Target, a bacterial DUF503 domain-containing protein: MTLHLGVCRIILHLPDSGSLKDKRQVSRSLTTRIRNTFNVAVSEVEDHDLWQRLTLGVCCVSTESAHANETVSKVVEFVVDSRRDLELLDYQTEIISGV

Starting minibinder, 94 residues: MNYYDKVMDLVKAGDVKKAKATAELYMLAYLFYAQVFVELLGGKASKKDKEILEKVRELYNEFMDKFLAGASLEELIKIFKKAYELVVELVNNH

The predicted pose of the binder on its target:
């Protein structure tokens, strides 16, 4: 059984965030909606102490690499469309088969 | 090149901040890989397979606690290596 692992870093700016509490509220809301919409693992990664920077790590696992890539792409699109109080700075996707 | 090798290359290059960040992302990836792998085994998943998954989950939680507490790259990489080895063991058992 060969599994393909799609990994994406989504880097967001939160111009309206005034505290770590504000960022964590956005992060929790967004990650919950992502988990409810897609079969992925998602968590805040990196720069945890920055209150206007939210970096999301997204992981998809599939028996088809095209499906893993498509899922990650749809998550990025969902994030961009989901809230008006965030700005996409960059995203980076990587697909690797096996471990 | 697998995710483990990518982290180790960053460690070798001395890029401490990037190595830590990349290991954090790949810890999430290895935990999810193990979860999906065991899920796909279904009724074929042994007690040992499920124990490996729980150990990887424990290592993920330990990694995150130490990462957020500002642990050294050396300390974080020890945890990362253990998680990688367990995921490899899980796959090699099948």

The site is a largely nonpolar face formed by the target's strands, including L5, V7, A41, C59, V61 and I96. Around it lie the target's two chain ends, its acidic E94 and a loop running from V45 to H48. The binder meets this surface mainly through helix 2.

Each variant makes one substitution in the parent sequence, meaning the best binder so far. All structures and binding effects here are computed, and it would take experiments to confirm them.

What does L40M do in binder helix 2, where the leucine rests against target M1 and L3?

Prediction: The modelled interaction is essentially unchanged, and L40 stays. Methionine keeps both contacts and also reaches target T63, with no evident benefit.

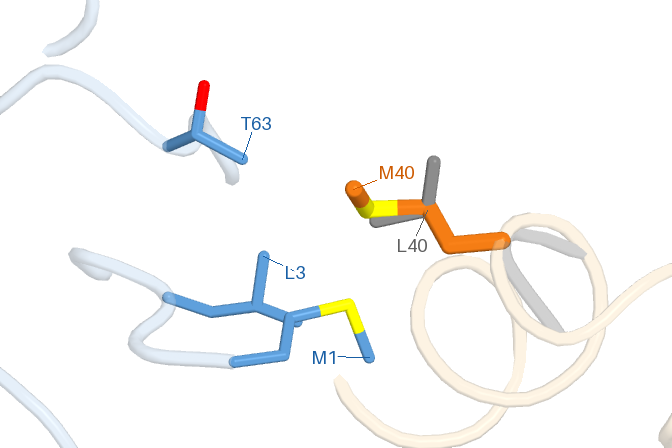
L40M beside target M1, L3 and T63, with the old side chain in gray, the new one in orange and target residues in blue. Throughout, dashed lines are the polar contacts of just the one model drawn; the text goes by what most predictions agree on, which may be fewer bonds.

Binder D5, in helix 1, has no lasting contact with the target. How does D5E fare?

Prediction: This variant is predicted to bind about as well as the parent sequence, which keeps D5. Glutamate preserves the charge and likewise finds no steady partner on the target.

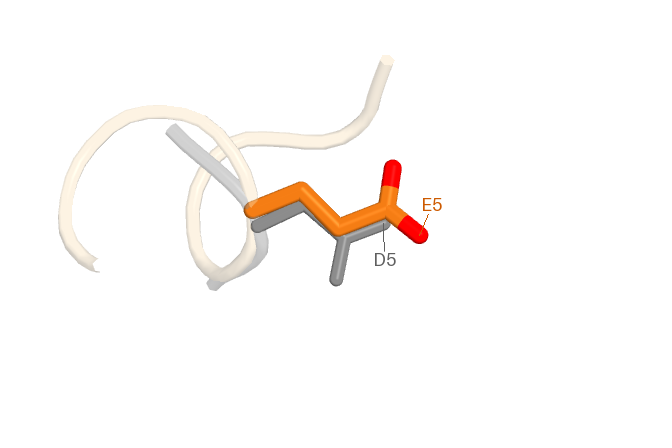
D5E, with no target residue near enough to be drawn.

Binder A29, in helix 2, sits against target L5. What follows from A29I?

Prediction: The modelled interaction gets much weaker. Isoleucine touches target L5, V7 and C59, but binder N2 loses target V99, and binder Y3 loses both its contact with V7 and its hydrogen bond to the L5 backbone. The branched side chain may wedge the surfaces apart.

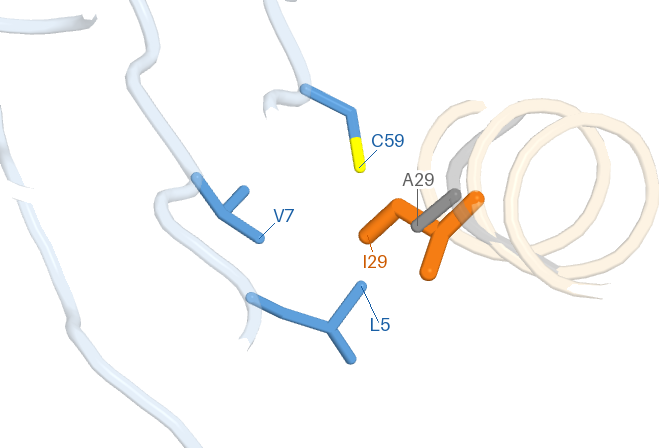
A29I with target L5, V7 and C59.

What about A29M, which puts a flexible, unbranched side chain in place of the alanine next to target L5?

Prediction: It too is predicted to bind far worse, so A29 remains. Methionine meets target V7 and C59 instead of L5. Binder L25 gains target V45, but binder L28 loses C59, and binder Y3 loses its hydrogen bonds to the backbone of L5 and E94. Together, the two substitutions suggest that this spot has room only for a small residue.

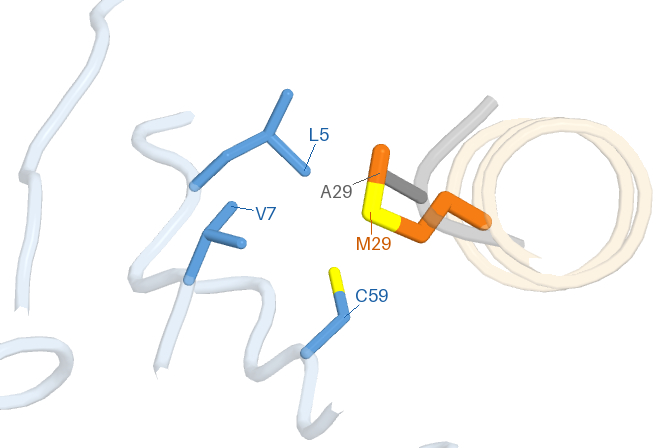
A29M with target L5, V7 and C59.

Binder L28, in helix 2, lies across target A41, V42, S43 and C59. How does its isomer compare in L28I?

Prediction: Binding is predicted to be worse, and L28 is kept. Isoleucine only grazes target A41, S43, V45, G57 and C59, while binder N2 loses V99 and binder Y3 loses its hydrogen bonds to the target backbone. Branching nearer the helix backbone probably fits the strands less snugly.

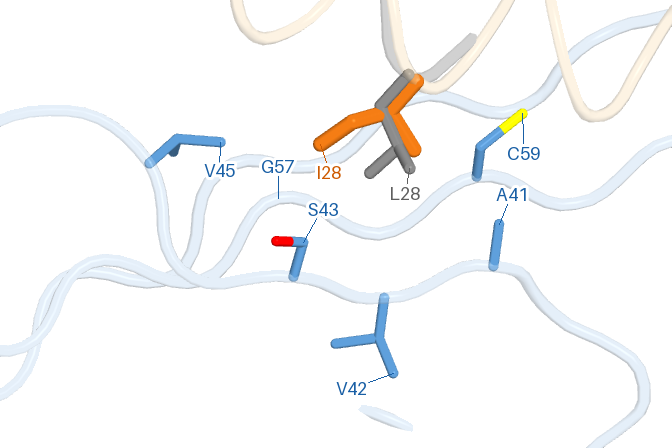
L28I among target A41, V42, S43, V45, G57 and C59.

The ring of binder F32, in helix 2, covers target V40, A41, C59, C60 and V61. What is the effect of F32A?

Prediction: The modelled interaction gets stronger, and F32A enters the parent sequence. Alanine makes only faint contact with target A41, C59 and V61, and binder Y3 loses its packing and backbone hydrogen bond with target E94. These contacts do not explain the gain. One possibility is that the ring was too bulky for the helix to settle comfortably.

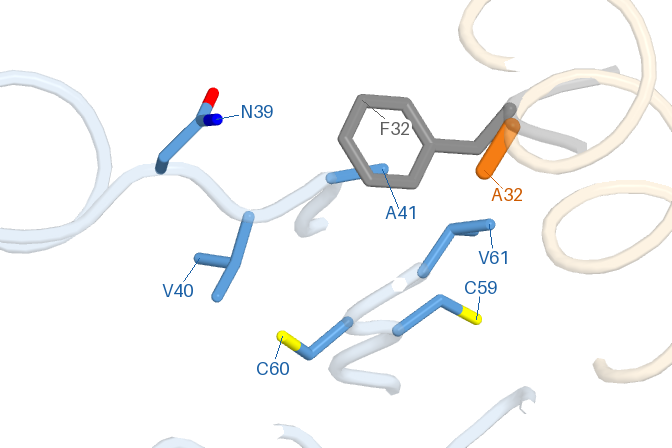
F32A among target N39, V40, A41, C59, C60 and V61.

Binder N2, in the loop before helix 1, touches target V99. What does N2S do?

Prediction: Modelled binding holds about level, and N2 stays. Serine just brushes V99 and binder K6 loses target I96, which suggests that neither contact contributes much.

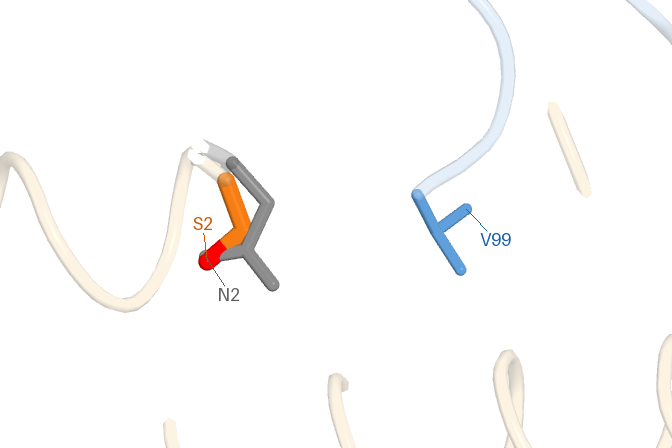
N2S beside target V99.

Binder A32 now lightly touches target A41, C59 and V61. How does A32L fare?

Prediction: The variant is predicted to bind far worse, so A32 is retained. Leucine packs against target A41, C59, C60 and V61, much as phenylalanine did. Both larger residues make more contact than alanine yet fare worse, which points to crowding.

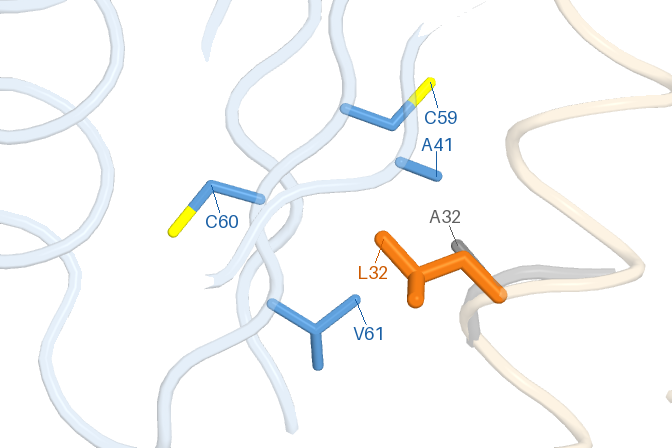
A32L with target A41, C59, C60 and V61.

Binder Y33, in helix 2, spans target L3, G98 and V99. What happens with Y33V?

Prediction: The modelled interaction weakens, and Y33 stays. Valine reaches only target L5, and binder N2, K6 and A29 lose target V99, I96 and L5, respectively. The long aromatic side chain seems to be needed to bridge the two ends of the target chain.

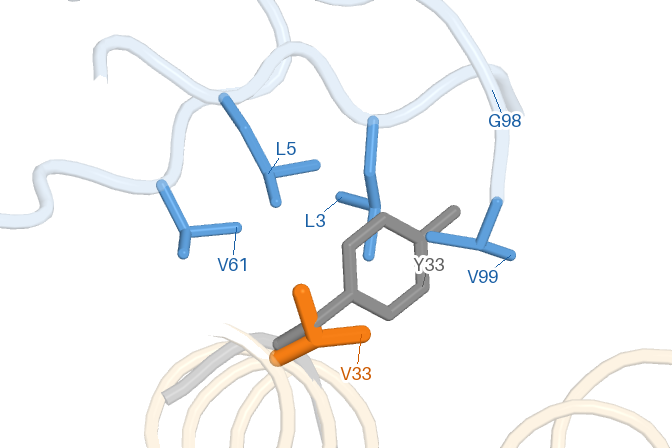
Y33V with target L3, L5, V61, G98 and V99.

What does L40Y do, placing a ring where the binder's leucine meets target M1 and L3?

Prediction: No real change in binding is expected, and the parent sequence keeps L40. Tyrosine holds on to M1 and trades L3 for target T63. This position appears to accept several large side chains.

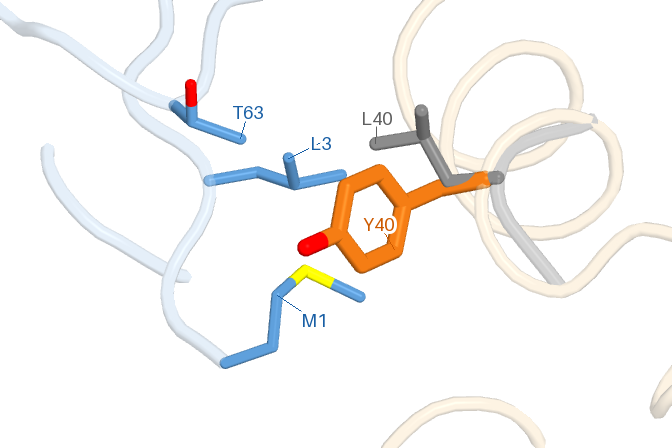
L40Y beside target M1, L3 and T63.

How does N2Q compare, lengthening the binder amide that touches target V99?

Prediction: The modelled interaction is about as strong as before, so N2 remains. Glutamine keeps V99, which binder Y84 now touches too, while binder K6 and A29 lose target I96 and L5, respectively. Asparagine, serine and glutamine seem interchangeable here.

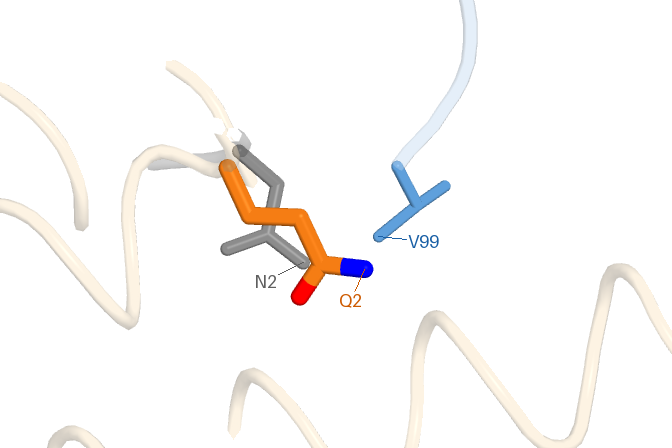
N2Q beside target V99.

Binder E24, in helix 2, rests against target V45 and H48 and forms hydrogen bonds with H48 and the E46 backbone. What comes of E24L?

Prediction: The variant is predicted to bind about equally well and is not carried forward. Leucine retains only the V45 contact. The glutamate's hydrogen bonds may do little more than repay the cost of taking its charge out of water.

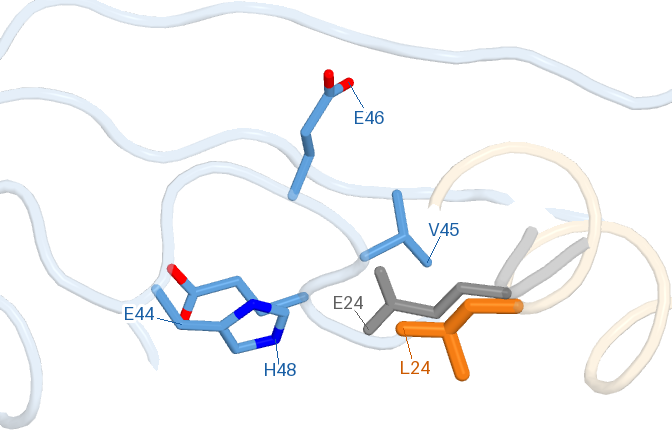
E24L with target E44, V45, E46 and H48.

And E24M, which replaces the same partner of target V45, E46 and H48 with methionine?

Prediction: Again modelled binding hardly moves, and E24 stays. Methionine touches only V45, and binder K6 loses target I96. This supports the idea that the hydrogen bonds are dispensable.

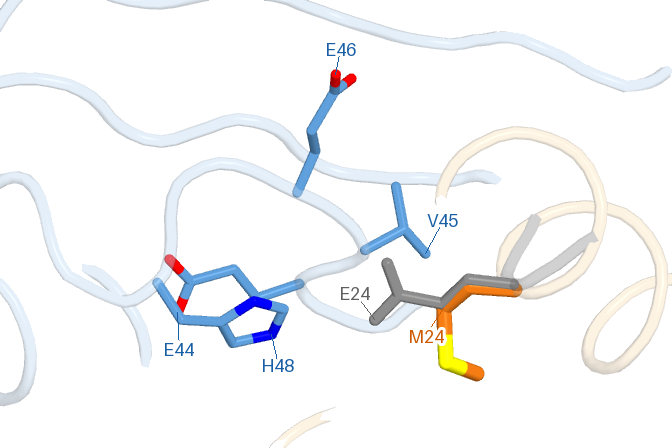
E24M with target E44, V45, E46 and H48.

Binder A21, in helix 2, lies against target E46. What does A21D bring?

Prediction: This variant is predicted to bind better, and A21D joins F32A in the parent sequence. Aspartate still touches E46 and puts its negative charge near both E46 and D47 of the target. Like charges ordinarily repel, so the contacts leave this gain unexplained.

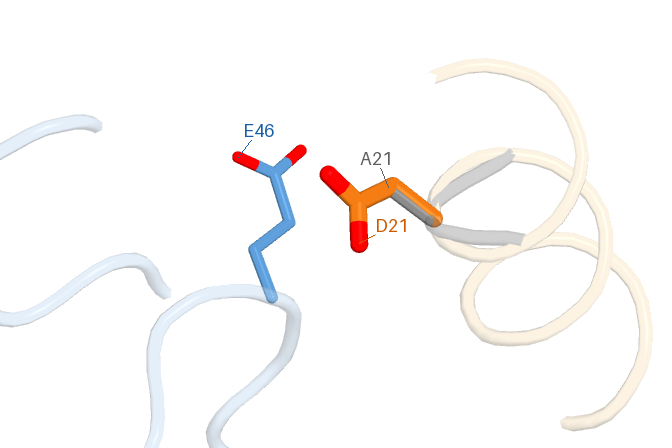
A21D beside target E46.

With D21 in place, binder E24 still touches target V45 and H48 and hydrogen-bonds to H48 and the E46 backbone. How does E24Y fare?

Prediction: The modelled interaction gets weaker, and E24 is kept. Tyrosine contacts V45 and H48 without the hydrogen bonds, and binder L40 loses target L3. Leucine and methionine gave up those bonds harmlessly, so the rigid, bulky ring is the likelier cause, although they were tried before A21D.

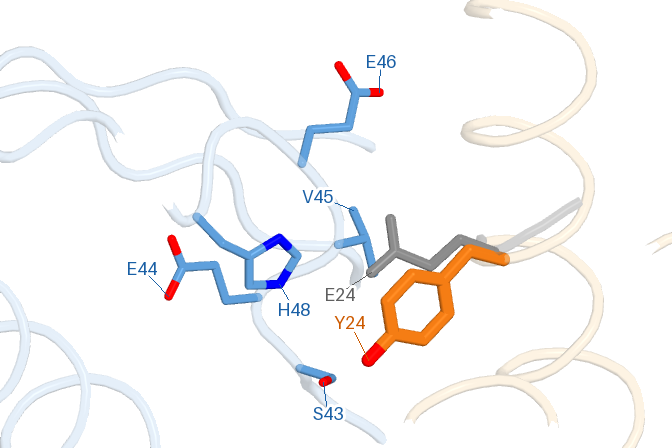
E24Y with target S43, E44, V45, E46 and H48.

Binder Y3, in helix 1, sits against target L5 and I96 in the current parent sequence. What is the effect of Y3M?

Prediction: Binding is predicted to be better, and Y3M is carried forward. Methionine keeps both contacts. Binder Y26 gains packing against target E94 as binder K6 loses it. The tyrosine at position 3 was no longer hydrogen-bonding to the target, so a flexible nonpolar side chain may suit this patch better.

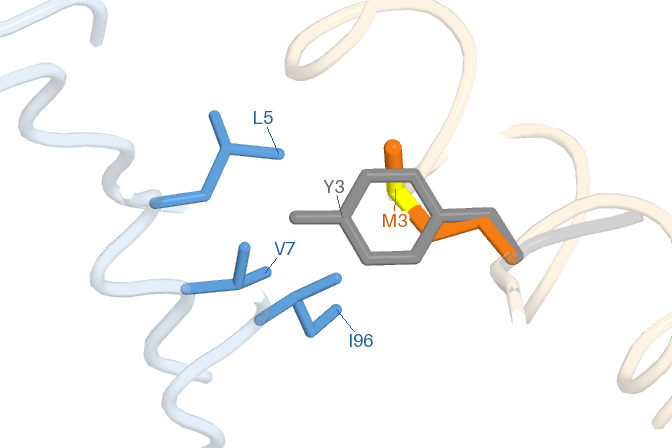
Y3M with target L5, V7 and I96.

The best design overall is Y3M+A21D+F32A. Its interface is modelled with confidence, and it is predicted to bind far better than the starting minibinder.

Final sequence: MNMYDKVMDLVKAGDVKKAKDTAELYMLAYLAYAQVFVELLGGKASKKDKEILEKVRELYNEFMDKFLAGASLEELIKIFKKAYELVVELVNNH

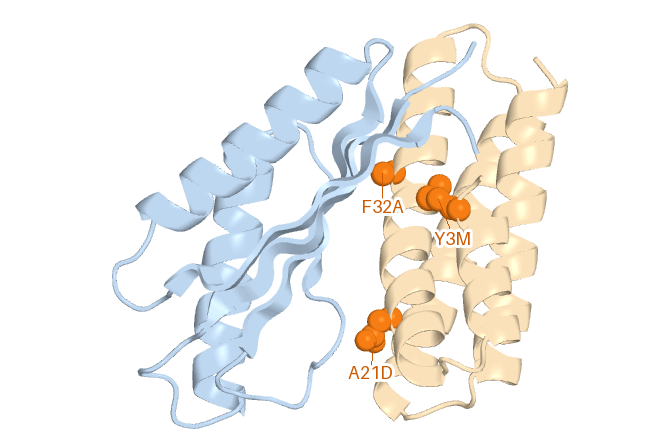
The final complex, with the target in pale blue, the binder in pale orange and the side chains of Y3M+A21D+F32A as orange spheres.

For this target, the predictions favor a nonpolar face on helix 2 with large and small side chains in the proper places. Binder L25 and L28 lie on the target's strands, with leucine preferred to isoleucine at 28. Binder Y33 bridges the target's chain ends, while V36, F37 and L40 gather around target L3. Binder positions 29 and 32 do best as alanine, and position 3 as methionine against target L5 and I96.

Polar residues line the rim. In the final model, binder K6 and K17 form salt bridges with target E94 and D47, respectively, and binder Y26 hydrogen-bonds to E94, though none of these was varied. Aspartate is favored over alanine at binder position 21 for reasons that remain unclear. Positions 2, 5 and 40 tolerate the substitutions tried, and position 24 accepts glutamate, leucine or methionine.

The predictions argue against tyrosine at 24, valine at 33 and, above all, bulk at 29 or 32, even when the larger side chain touches more of the target.